# Mutations in a minibinder against a bacterial BolA-like protein

Target sequence: MSLYSEIIDSLNKSIDPENIFLENESAMHNVPPDSETHFKLVIVADDFIGMSKLNRHKVIYKTLSEIMKKIHALSIQAFTKDEYKSNPIILNSPDCSKKHP

Starting binder: SLLKAMLKGLSKAEKKKGFQEELEDAIFLFRFQVKRAKRNKDPAIRLEIVRQLAVQFADELRDLGDNYGLDPTAAMREFQKVVREAFRAVQ

Backbone model:
């Protein structure tokens, strides 16, 4: 089973998300073909209501703890349903923080 | 936000303590992920991973400051020291 599929299955078992958008970004980094080392996750779940962005990040890392042993990077954007409806934008670019301190 | 409203009932001392605990958790998690980046043999890849982590955690710390109604400047300054250490460690 691919790491892509393992990530999806683990999140569905633990968090009960409305939406998962998962992108393998390994090809953006001069790595061997078929690498599964860099992922971008956008996840929408009302389990995140009342949680800070950091706490949502911690919950996702805990859910994926075994998979995190096998991958090198995971970028996370975690929304509630209401937050996602207000901003239905999926950010693909690592450049969005280029000028951020 | 709902979180910000929920935290509004805390005393100033409780907010400071909660924010400090979250900062410590963020730094621990950041360092854990930096250690994982060292598994990459290509230094360019390691540096890019650290850059992406720094951006993500900086955003999360600003979000914490906003939710707690606290100025995150001192925490951000501390985090930037940790980021500089991470860049040196993965070169």
């Amino acid at each position: 089973m691919s790491l892509y599929s393992e990530i999806i299955d683990s999140l569905n078992k633990s968090i009960d998300p409305e939406n998962i958008f998962l992108e393998n970004e390994s090809a953006m980094h001069n790595v061997p073909p078929d690498s599964e080392t860099h992922f971008k996750l956008v996840i929408v779940a009302d389990d995140f209501i009342g949680m800070s962005k950091l706490n949502r990040h911690k919950v996702i890392y805990k859910t994926l703890s075994e998979i995190m042993k096998k991958i090198h990077a995971l970028s996370i954007q975690a929304f509630t349903k209401d937050e996602y409806k207000s901003n239905p934008i999926i950010l693909n670019s690592p450049d969005c923080s280029k000028k951020h301190p | 936000s709902l979180l910000k409203a929920m935290l509004k009932g805390l005393s100033k001392a409780e907010k400071k303590k909660g924010f400090q605990e979250e900062l410590e958790d963020a730094i621990f998690l950041f360092r854990f992920q930096v250690k994982r980046a060292k598994r990459n043999k290509d230094p360019a890849i390691r540096l890019e991973i650290v850059r992406q982590l720094a951006v993500q955690f900086a955003d999360e710390l600003r979000d914490l400051g906003d939710n707690y109604g606290l100025d995150p400047t001192a925490a951000m300054r501390e985090f930037q020291k940790v980021v500089r250490e991470a860049f040196r460690a993965v070169q």

All structures and binding effects described here come from computation, not measurement.

## 1. Binder position 56

The first trial puts serine in place of Gln56, which sits in binder helix 3, resting against target His57 and hydrogen bonding to it. The variant is predicted to bind far worse than the starting design, which remains the reference, the best design so far. No reliable pose emerges; serine is probably too short to reach the histidine.

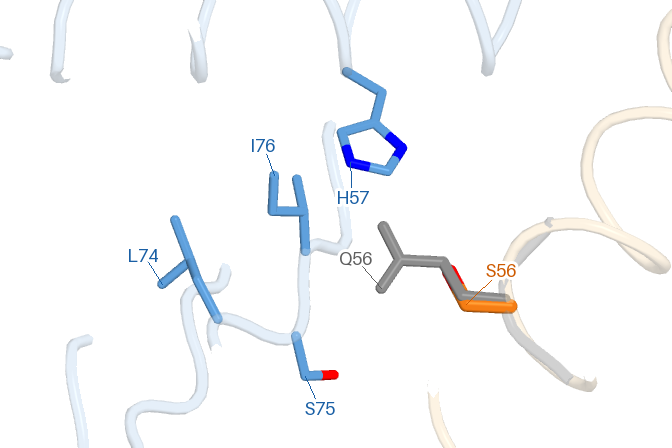
Serine (orange) in place of binder Gln56 (gray), with target His57, Leu74, Ser75 and Ile76 in blue. Each close-up shows one of several predicted models, with close polar atoms joined by dashes; the text goes by what most predictions agree on, which may be fewer bonds.

## 2. Binder positions 33 and 36

Helix 2 receives tyrosine in place of Gln33 and glutamate in place of Arg36. Gln33 lies against target Tyr61, while Arg36 hydrogen bonds to the target backbone at Met68 and Ile71. The pair is predicted to be strongly deleterious. The binder cannot be placed with confidence, but backbone carbonyls that welcome arginine would plausibly repel a carboxylate. Tyrosine's bulk may also contribute.

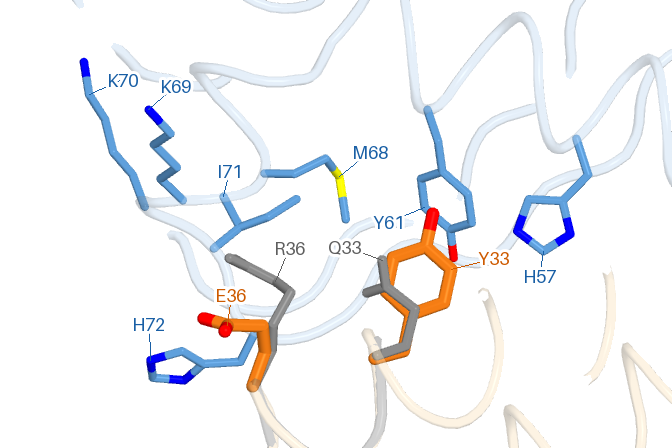
Tyrosine in place of Gln33 and glutamate in place of Arg36, with target Tyr61, Met68 and Ile71.

## 3. Binder positions 33 and 39

Methionine in place of Gln33, the neighbor of target Tyr61, accompanies glutamate in place of Arg39, a helix 2 residue that hydrogen bonds to the backbone of target Lys69. This design is predicted to bind much worse. Its pose is uncertain. Glutamate cannot donate arginine's hydrogen bond, which may explain part of the loss.

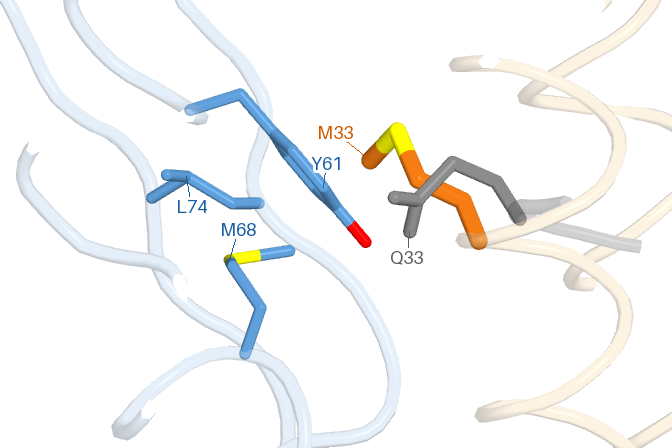
Methionine in place of Gln33, with target Tyr61, Met68 and Leu74.

## 4. Binder positions 22 and 33

Methionine in place of Gln33 now comes with aspartate in place of Glu22, which forms a salt bridge from helix 2 to target Lys58. The combination is predicted to be highly deleterious, and it yields no dependable pose. The shorter acid might miss the lysine, but suspicion also falls on losing the polar Gln33, a feature shared with trials 2 and 3.

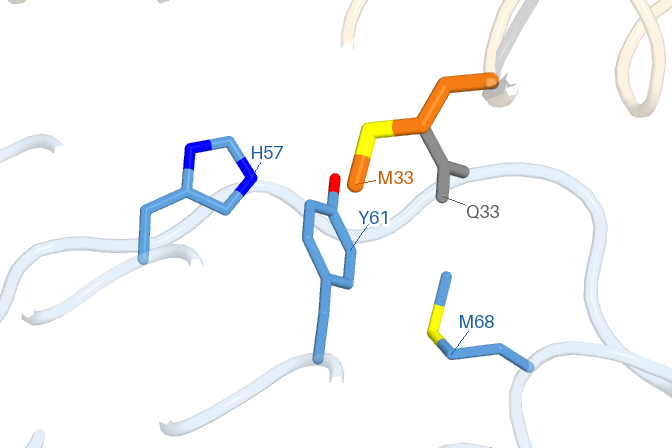
Methionine in place of Gln33, with target His57, Tyr61 and Met68.

## 5. Binder position 52

This trial puts glutamate in place of Gln52, a helix 3 residue with no consistent target contact. The variant is predicted to bind better and becomes the reference. Glu52 hydrogen bonds to target His38 and forms a salt bridge with target Lys40, while binder Arg39 gains a hydrogen bond to the backbone of target Met68. The side chain hardly changes in size, so the benefit probably comes from its charge.

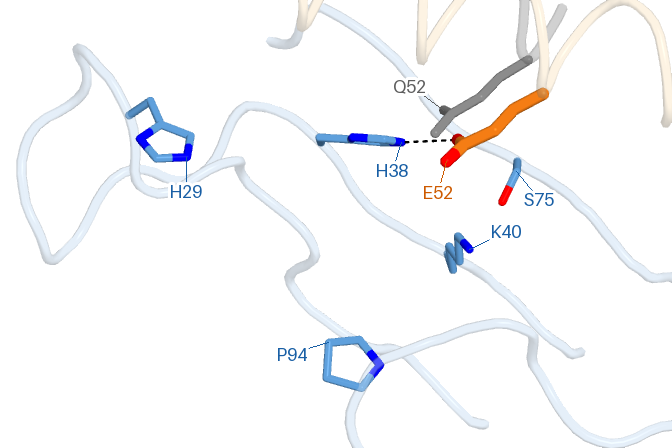
Glutamate in place of Gln52, with target His29, His38 and Lys40.

## 6. Binder positions 36 and 39

The mutations are glutamine in place of Arg36 and tryptophan in place of Arg39. Between them, these arginines hydrogen bond to the target backbone at Met68, Lys69 and Ile71, and both touch target His72. The result is predicted to bind far worse. With no trustworthy pose, one can only infer that a shorter amide and a rigid ring cannot together reproduce these contacts.

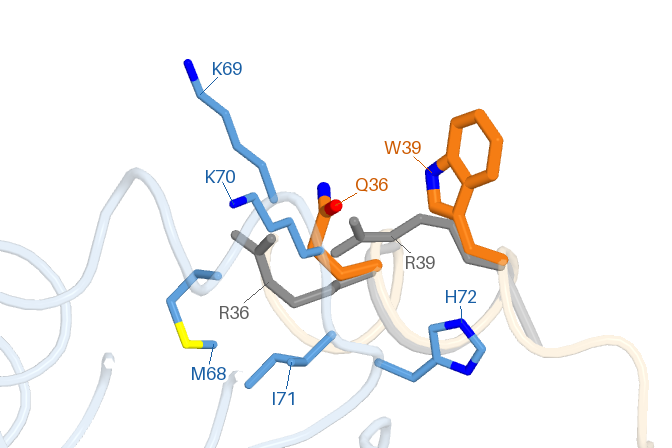
Glutamine in place of Arg36 and tryptophan in place of Arg39, with target Met68 through His72.

## 7. Binder positions 25 and 36

Helix 2 takes tyrosine in place of Asp25, a salt bridge partner of target Lys58, and valine in place of Arg36, which lies along target Met68, Ile71 and His72. Together they are predicted to be severely deleterious. No convincing pose is found. Tyrosine removes a complementary charge, and valine is short and poorly suited to helices; either could be responsible.

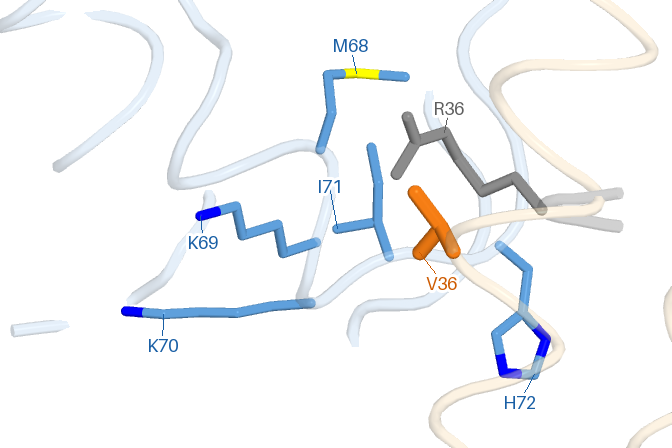
Valine in place of Arg36, with target Met68 through His72.

## 8. Binder positions 2 and 33

Serine in place of Leu2, which touches target Gly50 from helix 1, joins methionine in place of Gln33, beside target Tyr61. The variant is predicted to bind worse. Ser2 hydrogen bonds to the Gly50 backbone, and Met33 contacts target Tyr61 and Met68. However, binder Arg36 leaves target His72, and binder Arg39 loses its bonds to the target backbone at Met68 and Ile71. These losses may outweigh the gains.

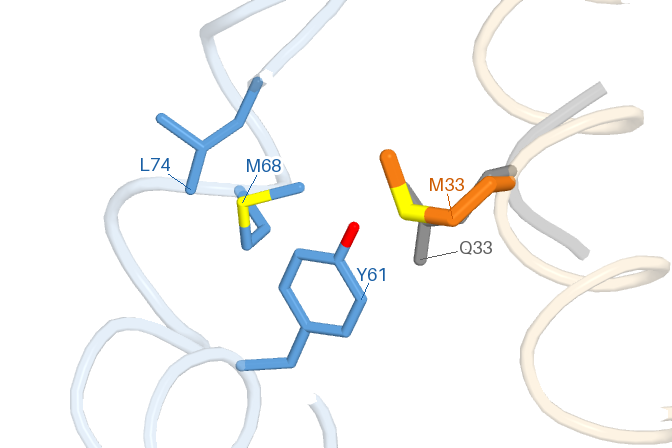
Methionine in place of Gln33, shown with target Tyr61, Met68 and Leu74.

## 9. Binder positions 60 and 63

Helix 3 receives leucine in place of Glu60 and tyrosine in place of Asp63. Glu60 spans target Lys53, Leu54 and His57, hydrogen bonding to the last, and Asp63 bonds to the Lys53 backbone. The pair is predicted to be deleterious. Leu60 touches only Leu54, Tyr63 leans on Lys53, and the binder shifts, with its Leu2 and Leu3 leaving target Gly50 and Ser52. The lost hydrogen bonds probably help hold the reference in register.

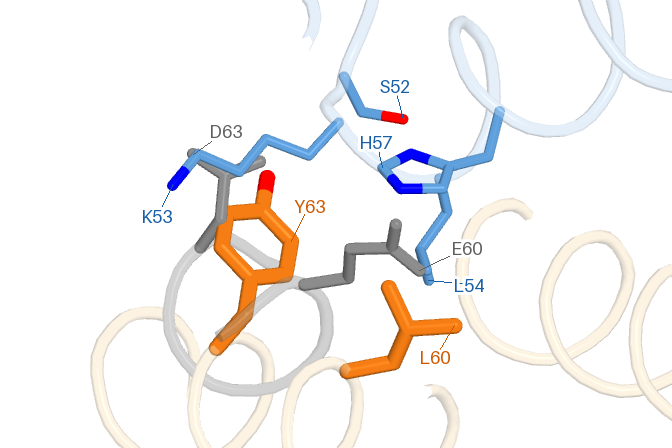
Leucine in place of Glu60 and tyrosine in place of Asp63, with target Lys53, Leu54 and His57.

## 10. Binder positions 29 and 52

Arginine in place of Leu29, which meets target Tyr61 from helix 2, is combined with glutamine in place of Glu52, the partner of target His38 and Lys40. The design is predicted to bind much worse, and it has no well-defined pose. Only Arg29 distinguishes it from the starting design, which does have one, suggesting that this position tolerates a long, charged side chain poorly.

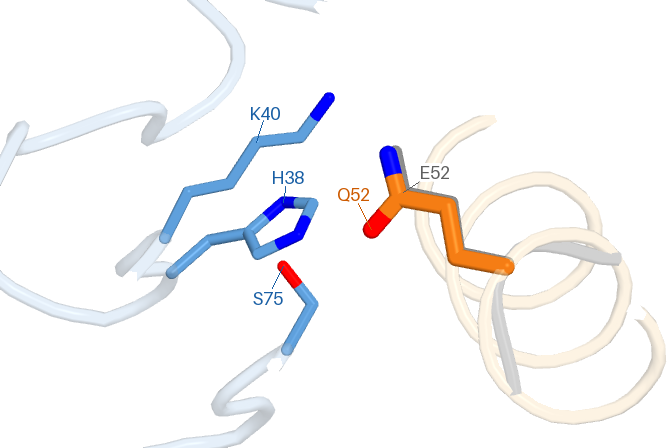
Glutamine in place of Glu52, with target His38, Lys40 and Ser75.

## 11. Binder positions 22 and 40

This trial puts aspartate in place of both Glu22 and Asn40. In the reference, Glu22 only grazes target Leu54 and Lys58, while Asn40, in the loop after helix 2, hydrogen bonds to target His72. The pair is predicted to be beneficial, and both mutations enter the reference.

Asp40 bonds to target His38 as well as His72, although binder Glu52 gives up its own His38 bond. Asp22 merely brushes Leu54. The contacts point toward Asp40, whose carboxylate can accept hydrogen bonds from both histidines, but neither mutation is tested alone.

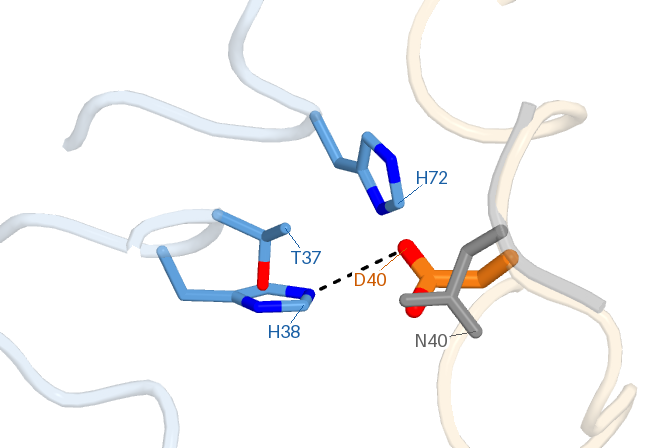
Aspartate in place of Asn40, with target Thr37, His38 and His72.

## 12. Binder position 40

Next comes glycine in place of Asp40, the loop residue linking target His38 and His72. This mutation is predicted to be strongly deleterious. The binder has no reliable placement, probably because glycine offers the histidines no side chain and loosens the loop.

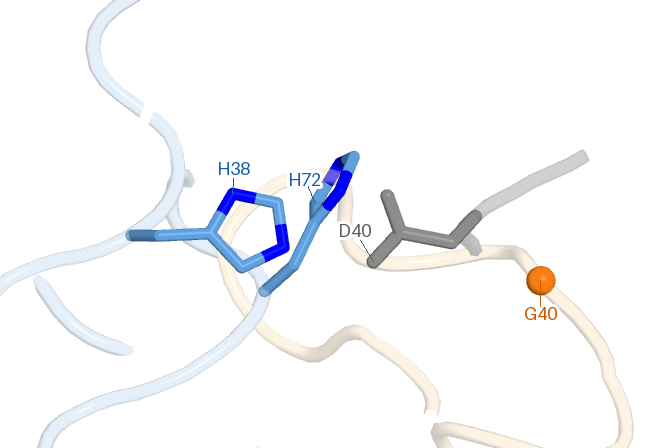
Glycine in place of Asp40, with target His38 and His72.

## 13. Binder positions 29 and 39

Histidine in place of Leu29 accompanies glutamine in place of Arg39. Leu29 nestles against target His57 and Tyr61, and Arg39 bonds to the target backbone at Lys69 and Ile71. The variant is predicted to bind far worse. The new histidine touches target Lys58 instead, and Gln39 retains only a contact with target His72. Lost nonpolar packing and lost hydrogen bonds may both matter.

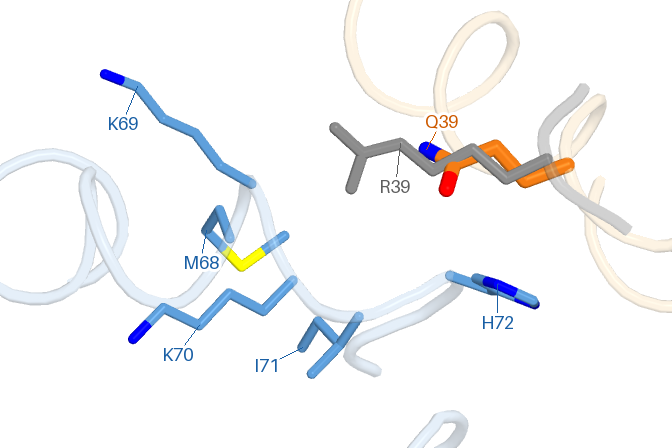
Glutamine in place of Arg39, with target Lys69, Ile71 and His72.

## 14. Binder positions 36 and 60

The binder receives methionine in place of Arg36 and tyrosine in place of Glu60. Arg36 bonds to the backbone of target Met68 and touches target His72; Glu60 contacts target Lys53, Leu54 and His57. The design is predicted to bind better and becomes the reference.

Met36 fits against target Met68, Ile71 and His72, while Tyr60 preserves glutamate's contacts, including the His57 hydrogen bond. Binder Gln33, Ala37 and Arg39 gain bonds to the target backbone, though Gln56 loses its bond to His57. Methionine plausibly supplies nonpolar reach that glutamate, glutamine and valine lack, and tyrosine, unlike leucine, can both pack and hydrogen bond. Their contributions cannot be separated.

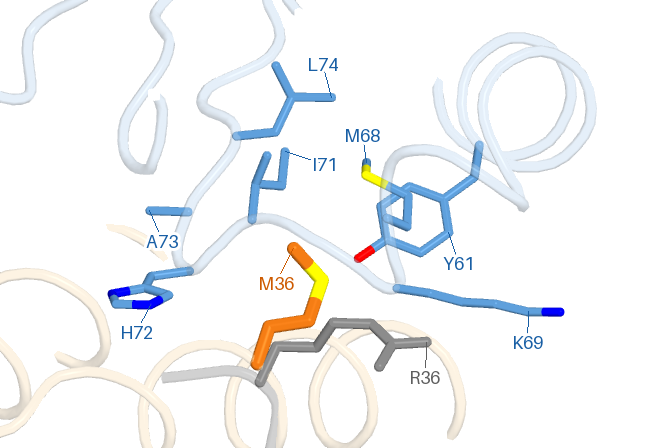
Methionine in place of Arg36, with target Met68, Ile71 and His72.

## 15. Binder position 26

Helix 2 takes leucine in place of Ala26, which rests on target Leu54. The mutation is predicted to be roughly neutral and is not kept. Leu26 touches the same residue. Binder Phe28 and Leu64 gain contacts while Leu2 and Leu3 lose some, so the changes may cancel.

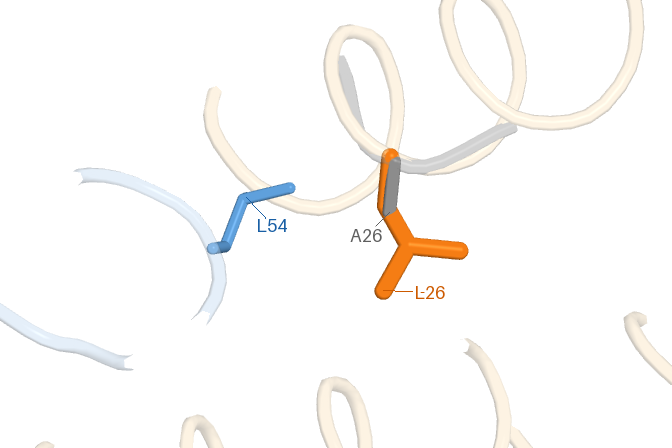
Leucine in place of Ala26, with target Leu54.

## 16. Binder position 3

Arginine in place of Leu3 alters a helix 1 residue lying against target Gly50 and Ser52. The variant is predicted to bind about as well as the reference, which is retained. Arg3 finds no lasting partner and binder Leu2 leaves Gly50, suggesting that these contacts contribute little.

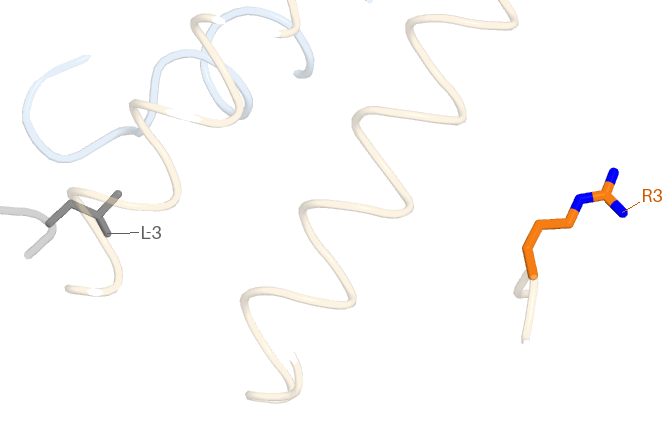
Arginine in place of binder Leu3.

## What the predictions favor

The best design is that of trial 14, which carries Asp22, Met36, Asp40, Glu52 and Tyr60. Its interface is confidently modelled, and it is predicted to bind far better than the starting design.

Final binder: SLLKAMLKGLSKAEKKKGFQEDLEDAIFLFRFQVKMAKRDKDPAIRLEIVRELAVQFADYLRDLGDNYGLDPTAAMREFQKVVREAFRAVQ

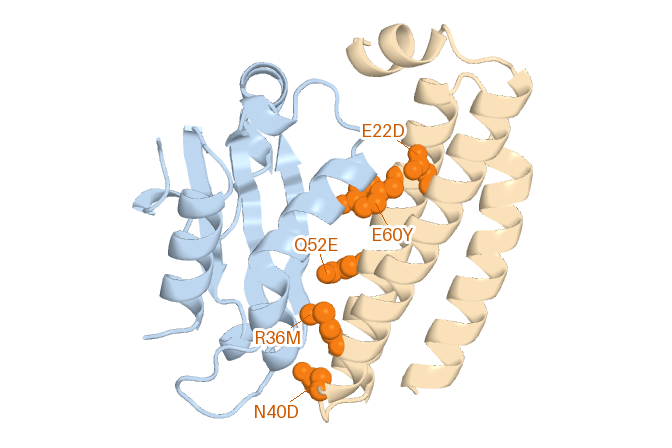
The final complex, with the target pale blue, the binder pale orange and side chains that differ from the start as orange spheres.

The predictions favor an interface carried by binder helices 2 and 3 and their connecting loop. Along target Met68 to His72, they prefer a long, flexible side chain such as methionine at binder position 36, and arginine at 39 to bond to the backbone. Aspartate at 40 suits target His38 and His72. Glutamate at 52 is favored when introduced, although it is not among the final design's steady contacts.

Along the target helix from Lys53 to Tyr61, the favored binder offers nonpolar Leu29, the hydrogen-bonding amides of Gln33 and Gln56, and a residue at 60 that both packs and bonds to target His57. Acids meet the lysines: binder Asp25 pairs with target Lys58, and Asp59 and Asp63 with target Lys53. Binder positions 3 and 26 appear more tolerant.

The clearest things to avoid are very small residues at 40 and 56. Paired mutations also argue, less directly, against polar residues at 29, shorter or acidic ones at 36, and replacing Gln33 or Arg39.